Nanobody substitutions against a ubiquitin-like domain-containing protein

The target is a ubiquitin-like domain-containing protein from a Thermoproteota archaeon.

Target sequence: MKVKINETFIFEEKPFFSLSKFWKKKIVTINIDNNSKIYEVKKAILKRYNLNNSIDLFKIVYKNKELNDNLSISELGIKENETLMIFCKNKKELEDILRKKNIL

Starting nanobody, numbered sequentially along the chain: QVQLQESGGGLVQAGGSLRLSCAASGSISGIEVMGWYRQAPGKLRELVAAIKTDGSTDYADSVKGRFTISRDNAKNTVYLQMNSLKAEDTAVYYCNAIIEFFQVRKEYWGQGTQVTVSS

The predicted pose of the binder on its target:
């Protein structure tokens, strides 16, 4: 089944001379099994950024509720083409990881 | 880490021209925006000009038509051509670079270069 992941994040500091938005909008579609656990969904998203070893640093939110990583898509009643949100729990820790990876 | 080194500041007569340079080094592949800010004595730092990786530019209204921002991708350097300088352009000019990656945005600043416009 296909699920949309909203990777958009609000930056607390506004962009300088930004021609675009206060937000950098990003929605990605992934193909997952109905029986997939939420931690498997996180891993699939984060693999795209080489962050799949840091899944505990992120949470998945659906209808304003943080999802339990050990529940499946079907157990949570998530339907085809619905949108989930991914959030970082600790921005400083993510920045440190990215510095070690020479990205920052 | 990104390091930014400005050059090209100095003293110039009103109506004159200067060209500022800012060379970026370090973790530069993720830089999405580079630009220039300025801060005059007793004033807040203000945006002057910015250039994105796609080549699009933006300018403060006070400098439109007089200042031109450009970049040299081979040298990882951004330039600010300042023409028709006025006394009110006197300020410290700071280079700025923005990296965006996933859910992180990080800004880097140069040390600043003084521009002084005499009458």
């Amino acid at each position: 089944m296909k699920v949309k992941i909203n990777e958009t994040f609000i930056f607390e500091e506004k962009p300088f001379f930004s021609l675009s938005k206060f937000w950098k909008k990003k929605i990605v579609t992934i193909n997952i099994d109905n029986n997939s656990k939420i931690y498997e969904v996180k891993k699939a998203i984060l693999k795209r950024y080489n962050l799949n070893n840091s899944i505990d640093l992120f949470k998945i939110v659906y209808k304003n509720k943080e999802l339990n990583d050990n529940l499946s898509i079907s157990e949570l009643g998530i339907k085809e083409n619905e949108t989930l949100m991914i959030f970082c729990k600790n921005k400083k820790e993510l920045e440190d990881i990215l510095r070690k990876k020479n990205i920052l | 880490q990104v390091q930014l080194q400005e050059s090209g500041g100095g003293l110039v007569q009103a109506g004159g021209s200067l060209r500022l340079s800012c060379a970026a080094s370090g973790s530069i592949s993720g830089i999405e925006v580079m630009g220039w800010y300025r801060q005059a004595p007793g004033k807040l730092r203000e945006l002057v000009a910015a250039i994105k990786t796609d080549g699009s530019t933006d300018y403060a209204d006070s400098v439109k038509g007089r200042f031109t921002i450009s970049r040299d991708n081979a040298k990882n350097t951004v330039y600010l051509q300042m023409n028709s300088l006025k006394a009110e352009d006197t300020a410290v000019y700071y280079c700025n670079a923005i990296i965006e990656f996933f859910q992180v945005r990080k800004e880097y600043w140069g040390q600043g270069t003084q521009v002084t416009v005499s009458s």

All structures and binding outcomes here are computed predictions, and none is measured in an assay.

Trial 1. N96S and F102L, both in CDR3. Binder N96 has no stable contact, while F102 nests among target E7, L46, Y49, L51, F58 and I86. The predicted outcome is a large loss of binding against the starting design, which remains the reference. The variant cannot be placed reliably on the target. Leucine may underfill this mostly hydrophobic pocket, though N96S could also contribute.

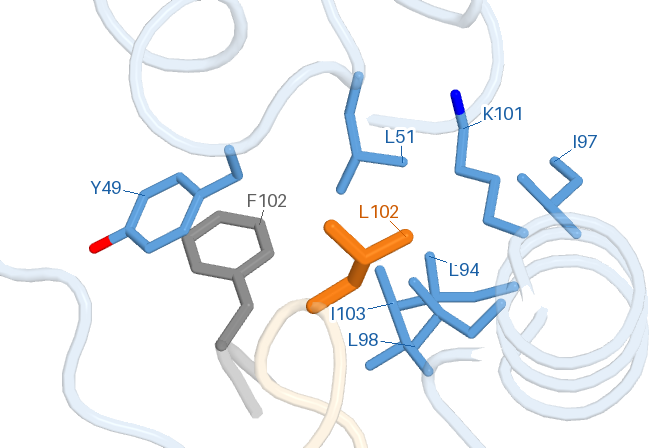
F102L laid onto the reference pose, with the old side chain gray, the new one orange and target residues, including Y49, L51 and L98, blue. These views use one predicted model apiece and draw its polar contacts as dashes; only those that persist from model to model count as bonds in the text.

Trial 2. K52Q and D58Y, both in CDR2. Binder K52 makes no lasting contact, and D58 only grazes target F17. The pair sharply lowers predicted affinity, and the reference stands. No dependable binding geometry emerges, and the sparse original contacts do not explain so large a drop.

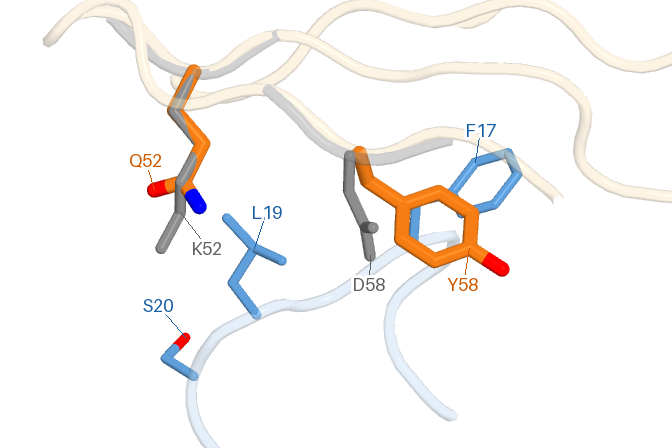
D58Y and K52Q laid onto the reference pose, near target F17, L19 and S20.

Trial 3. G30S in CDR1 and I99V in CDR3. Binder G30 has no regular partner, and I99 rests against target L104. With both in place, predicted binding stays about level, and neither is kept. S30 brushes target I103 and V99 still reaches target L104, so the extra carbon of isoleucine seems dispensable.

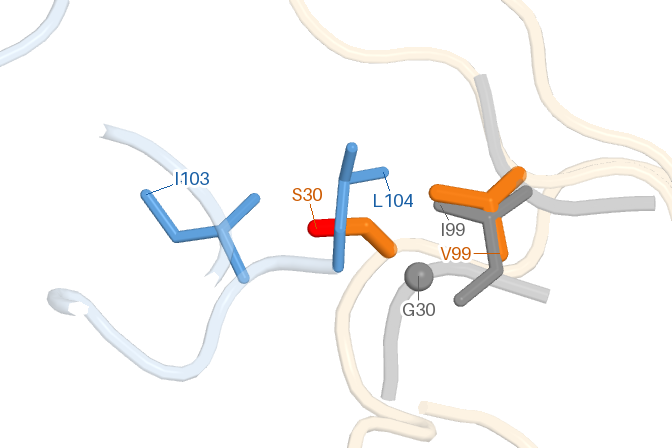
I99V and G30S beside target I103 and L104.

Trial 4. D58E in CDR2 and F102Y in CDR3. Binder D58 lightly touches target F17, and F102 fills the pocket around target L46, L51 and F58. The variant is predicted to perform worse than the reference and is dropped. Its placement is uncertain. A tyrosine hydroxyl may be costly to bury among nonpolar side chains, but its effect cannot be separated from that of D58E.

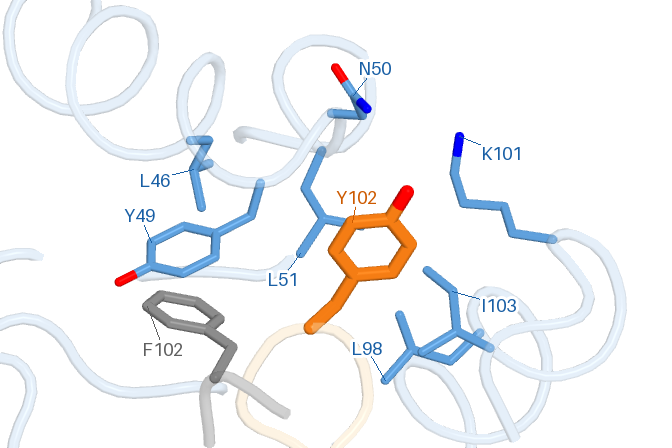
F102Y laid onto the reference pose, among target L46, Y49, N50 and L51.

Trial 5. T57L in CDR2 and F102M in CDR3. Binder T57 has no consistent contact, and F102 occupies the same hydrophobic pocket. In the prediction, the variant appears to bind far less tightly, so the reference is unchanged. Again there is no reliable pose. Flexible methionine may be a poor stand-in for a flat ring. Leucine, tyrosine and methionine together suggest a preference for phenylalanine, although each comes with a second substitution.

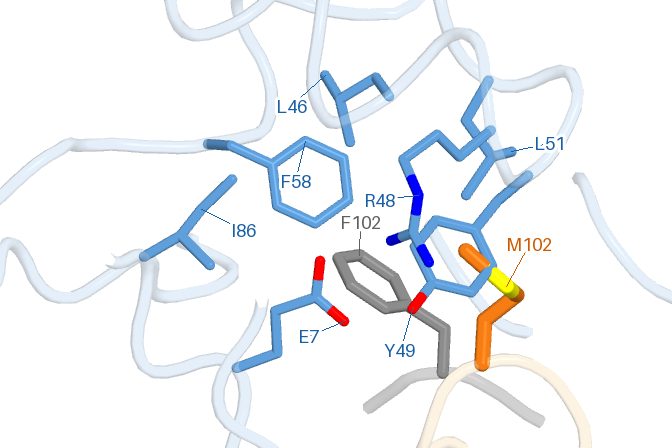
F102M laid onto the reference pose, among target L46, Y49, L51, F58 and I86.

Trial 6. E32N in CDR1 and E107Q in CDR3. Binder E32 has no stable partner, while E107 sits near target E13, another negative charge. The call on predicted binding is favorable, and the variant becomes the reference. N32 still makes no lasting contact, and Q107 skims target E13, P15 and F17. Binder Q103 and R105 gain backbone-to-backbone hydrogen bonds with target F11, and R105 stops packing against F11 and forms a salt bridge with target E12. Removing negative charge plausibly lets CDR3 settle against this acidic loop, though neither substitution is tested alone.

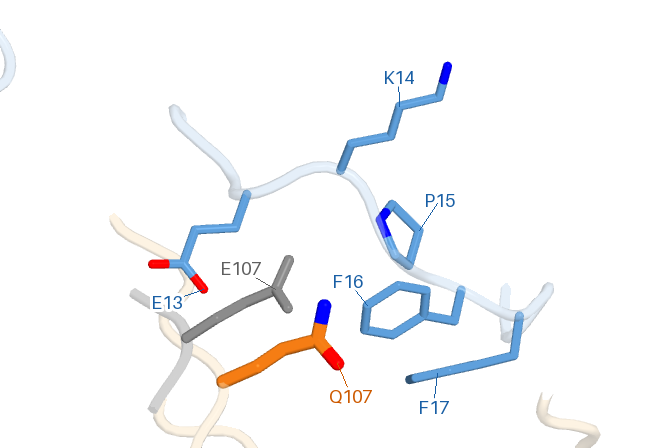
E107Q beside the target stretch from E13 to F17.

Trial 7. N96D and R105E, both in CDR3. Binder N96 has no regular contact. R105 lies against target I10 and W23, bonds to the F11 backbone and pairs with E12. The computed outcome is a large loss of binding, and both are discarded. D96 finds no partner, and E105 only packs against target F11. The pose shifts: binder V33 and A50 leave target F22, while binder L47 and D58 meet target F16 and F17, respectively. Charge reversal beside target E12 is a likely cause, with N96D possibly adding to it.

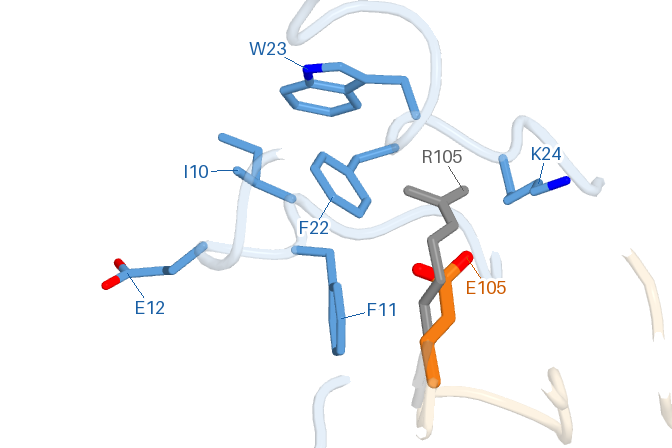
R105E with target I10, F11, E12 and W23.

Trial 8. G30Y in CDR1 and D58V in CDR2. Binder G30 has no lasting contact, while in this reference D58 lies against target K21 and F22 and forms a salt bridge with K21. The pair raises predicted affinity and is carried forward in the new reference. Y30 now rests on target I103, and V58 keeps target F22 while giving up K21. The new hydrophobic contact, a nonpolar neighbor for the F22 ring, or both apparently outweigh the lost salt bridge.

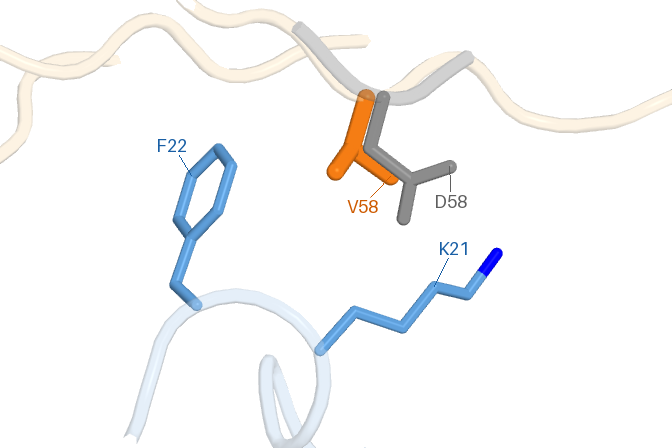
D58V beside target K21 and F22.

Trial 9. Y30W in CDR1 and F101L in CDR3. Binder Y30 touches target I103, and F101 spans target Y49, L98 and I103. With both in place, modelled binding falls steeply, and the reference holds. W30 reaches target Y49 and I103, while L101 keeps Y49 and L98 but loses I103. The hydrogen bond from binder S27 moves from target L104 to N102, and binder Q103 loses its backbone bond to target F11. Redistributing bulk over this patch may unsettle both loops.

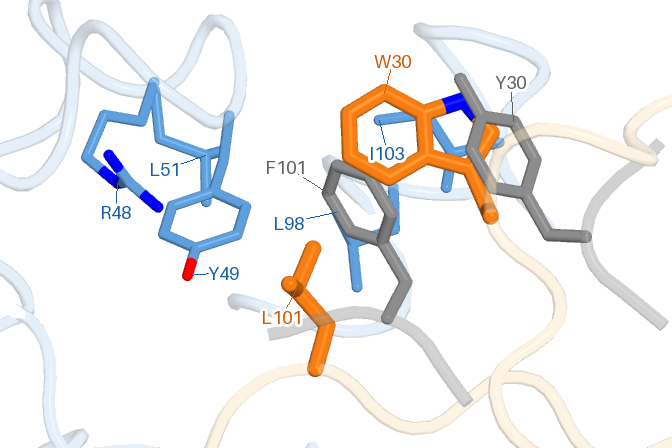
F101L and Y30W with target Y49, L98 and I103.

Trial 10. N32E in CDR1 and Q107H in CDR3. Binder N32 grazes target W23, and Q107 grazes target E13 and K14. The variant is predicted to perform about on par with the reference and is not adopted. E32 leans on target W23, and H107 touches and hydrogen-bonds to target E12, with no net benefit. That glutamate can return at position 32 hints that position 107 matters more in trial 6, although H107 could be masking a cost.

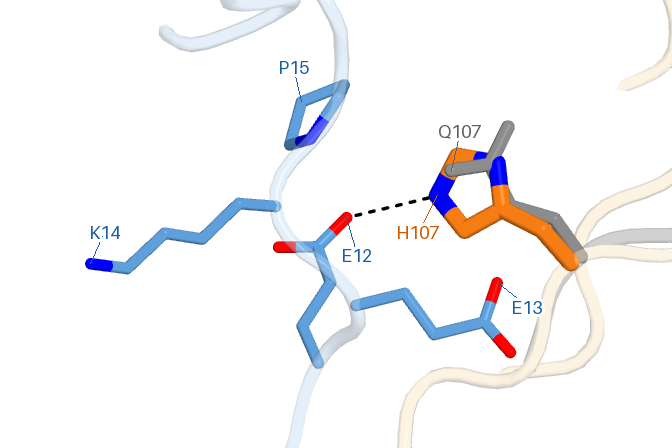
Q107H beside target E12, E13, K14 and P15.

Trial 11. Y30H in CDR1 and F101Y in CDR3. Binder Y30 rests on target I103, and F101 on target Y49, L98 and I103. The modelled variant appears to bind about as tightly, so the reference stays. Both new rings preserve those contacts, Y101 adds a hydrogen bond to the backbone of target Y49, and binder S27 meets target N102. The added bond may only repay the cost of taking the hydroxyl out of water.

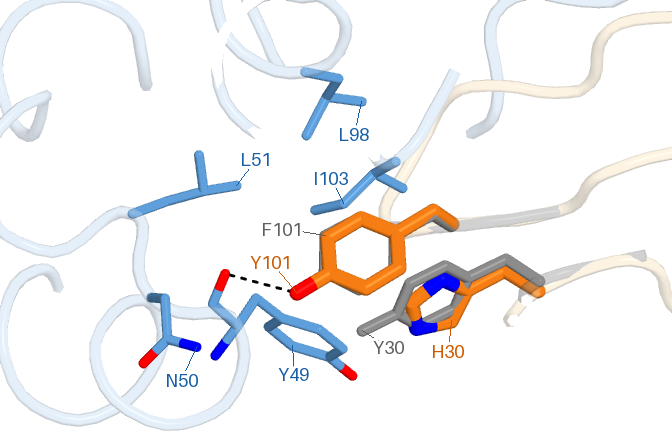
F101Y and Y30H with target Y49, N50, L98 and I103.

Trial 12. K52A in CDR2 and E100Y in CDR3. Binder K52 now lies along target F22 and hydrogen-bonds to its backbone, and E100 touches target I10. The call on computed binding is strongly unfavorable, and neither is kept. A52 still touches F22 but cannot make the bond, and Y100 finds no stable partner. Binder V33 and I98 lose target W23, and binder S27 loses its bond to target L104. A loosened hold around F22 and W23 probably contributes, and either substitution could be responsible.

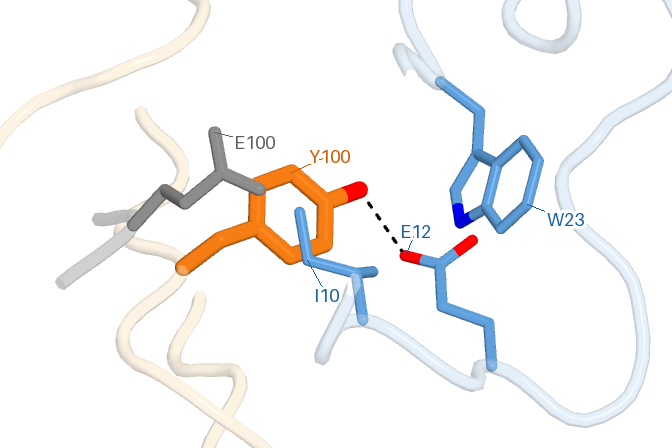
E100Y with target I10, E12 and W23.

Trial 13. S56I in CDR2 and R105L in CDR3. Binder S56 just reaches target F22, while R105 engages target I10, F11, E12 and W23. The predicted outcome is a loss of binding, leaving the reference in place. I56 remains marginal. L105 packs against target F11, F16 and W23, but the E12 salt bridge is gone, as are the backbone bonds from binder positions 103 and 105 to F11. Hydrophobic contact seems not to replace that polar network. The loss is milder than in trial 7, which fits removing a charge instead of reversing it, though the backgrounds differ.

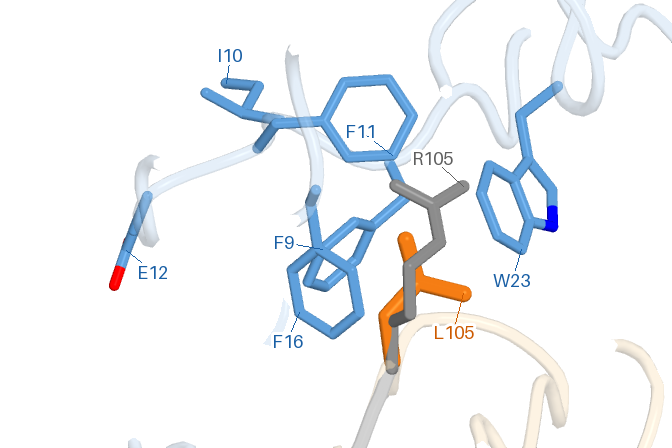
R105L among target I10, F11, E12, F16 and W23.

Trial 14. V33I in CDR1 and V104L in CDR3. Binder V33 sits on target F22 and W23, and V104 on target L94, E95, L98 and L104. The pair leaves predicted affinity essentially unchanged and is not carried forward. I33 keeps both aromatic partners, the binder's new L104 exchanges target L94 for K91, and binder I98 loses target W23. Both sites seem to accept a slightly larger aliphatic side chain without rewarding it.

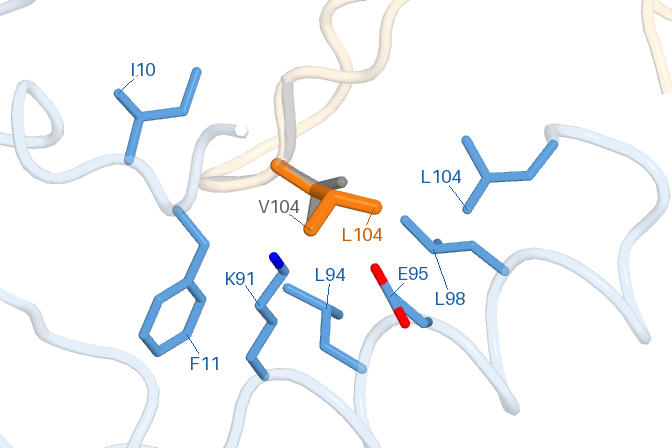
Binder V104L against target K91, L94, E95, L98 and L104.

Trial 15. I28T in CDR1 and F101Y in CDR3. Binder I28 has no consistent contact, and F101 lies against target Y49, L98 and I103. With both in place, computed binding stays roughly level, and the reference is retained. T28 gains no partner, while Y101 again keeps the packing and bonds to the backbone of target Y49. Together with trial 11, this suggests that the hydroxyl is tolerated but adds little.

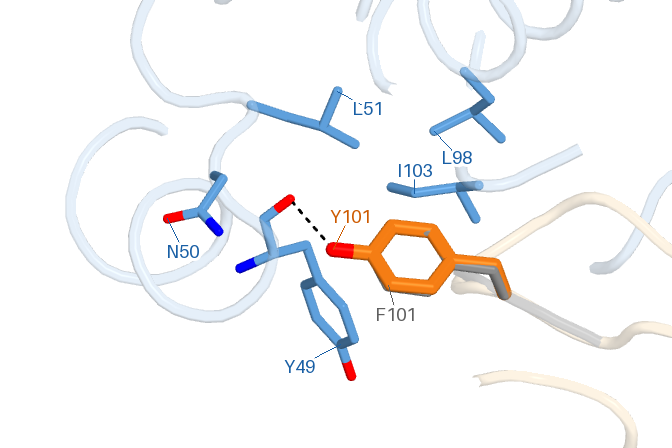
F101Y with target Y49, N50, L51, L98 and I103.

Trial 16. Y30L in CDR1 and E100K in CDR3. Binder Y30 contacts target I103, and E100 contacts target I10. The variant is predicted to perform far worse than the reference and is set aside. It has no trustworthy pose, so new contacts cannot explain the result. Position 100 also changes in trial 12, which casts suspicion on replacing E100, but losing the ring at position 30 may matter too.

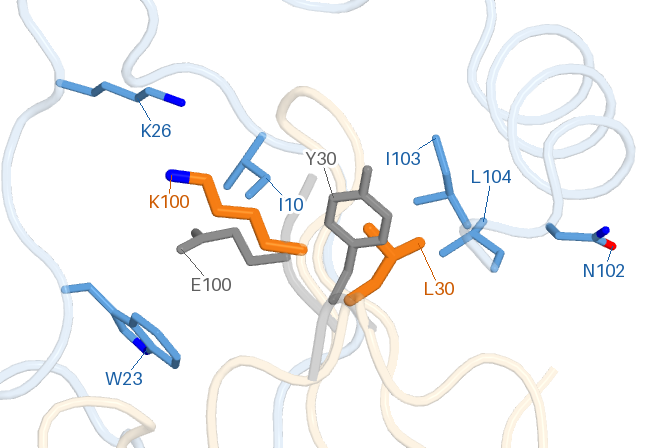
E100K and Y30L laid onto the reference pose, near target I10, W23, K26 and I103.

The best design overall is the reference from trial 8, carrying G30Y, E32N, D58V and E107Q. It is predicted to bind far better than the starting nanobody, with moderate confidence in the modelled interface.

Final sequence: QVQLQESGGGLVQAGGSLRLSCAASGSISYINVMGWYRQAPGKLRELVAAIKTDGSTVYADSVKGRFTISRDNAKNTVYLQMNSLKAEDTAVYYCNAIIEFFQVRKQYWGQGTQVTVSS

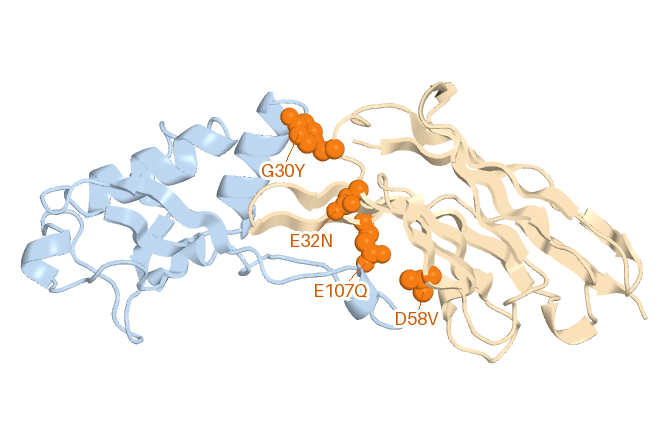
The whole final complex, with the target pale blue, the binder pale orange and the side chains that differ from the start as orange spheres.

The predictions favor an interface carried by CDR3. Binder position 102 suits phenylalanine, in the pocket lined by target L46, Y49, L51, F58 and I86. Binder position 101 suits phenylalanine or tyrosine, and 104 suits valine or leucine against the target helix bearing L98. Binder Q103 and R105 pair with the backbone of target F11, with arginine also supplying a positive charge for target E12. Nearby, binder position 107 does well as glutamine or histidine.

Around that core, the predictions favor a ring such as tyrosine or histidine at binder position 30, facing target I103. Target F22 suits small aliphatic side chains at binder positions 33 and 58, along with the hydrogen bond that binder K52 gives its backbone.

The changes to avoid are acidic residues at binder positions 105 and 107, leucine at 101 or 105, and replacement of F102. Variants that alter K52, N96 or E100, or put tryptophan or leucine at 30, are also predicted to bind less well. Since every trial pairs two substitutions, each of these single-position preferences remains an inference.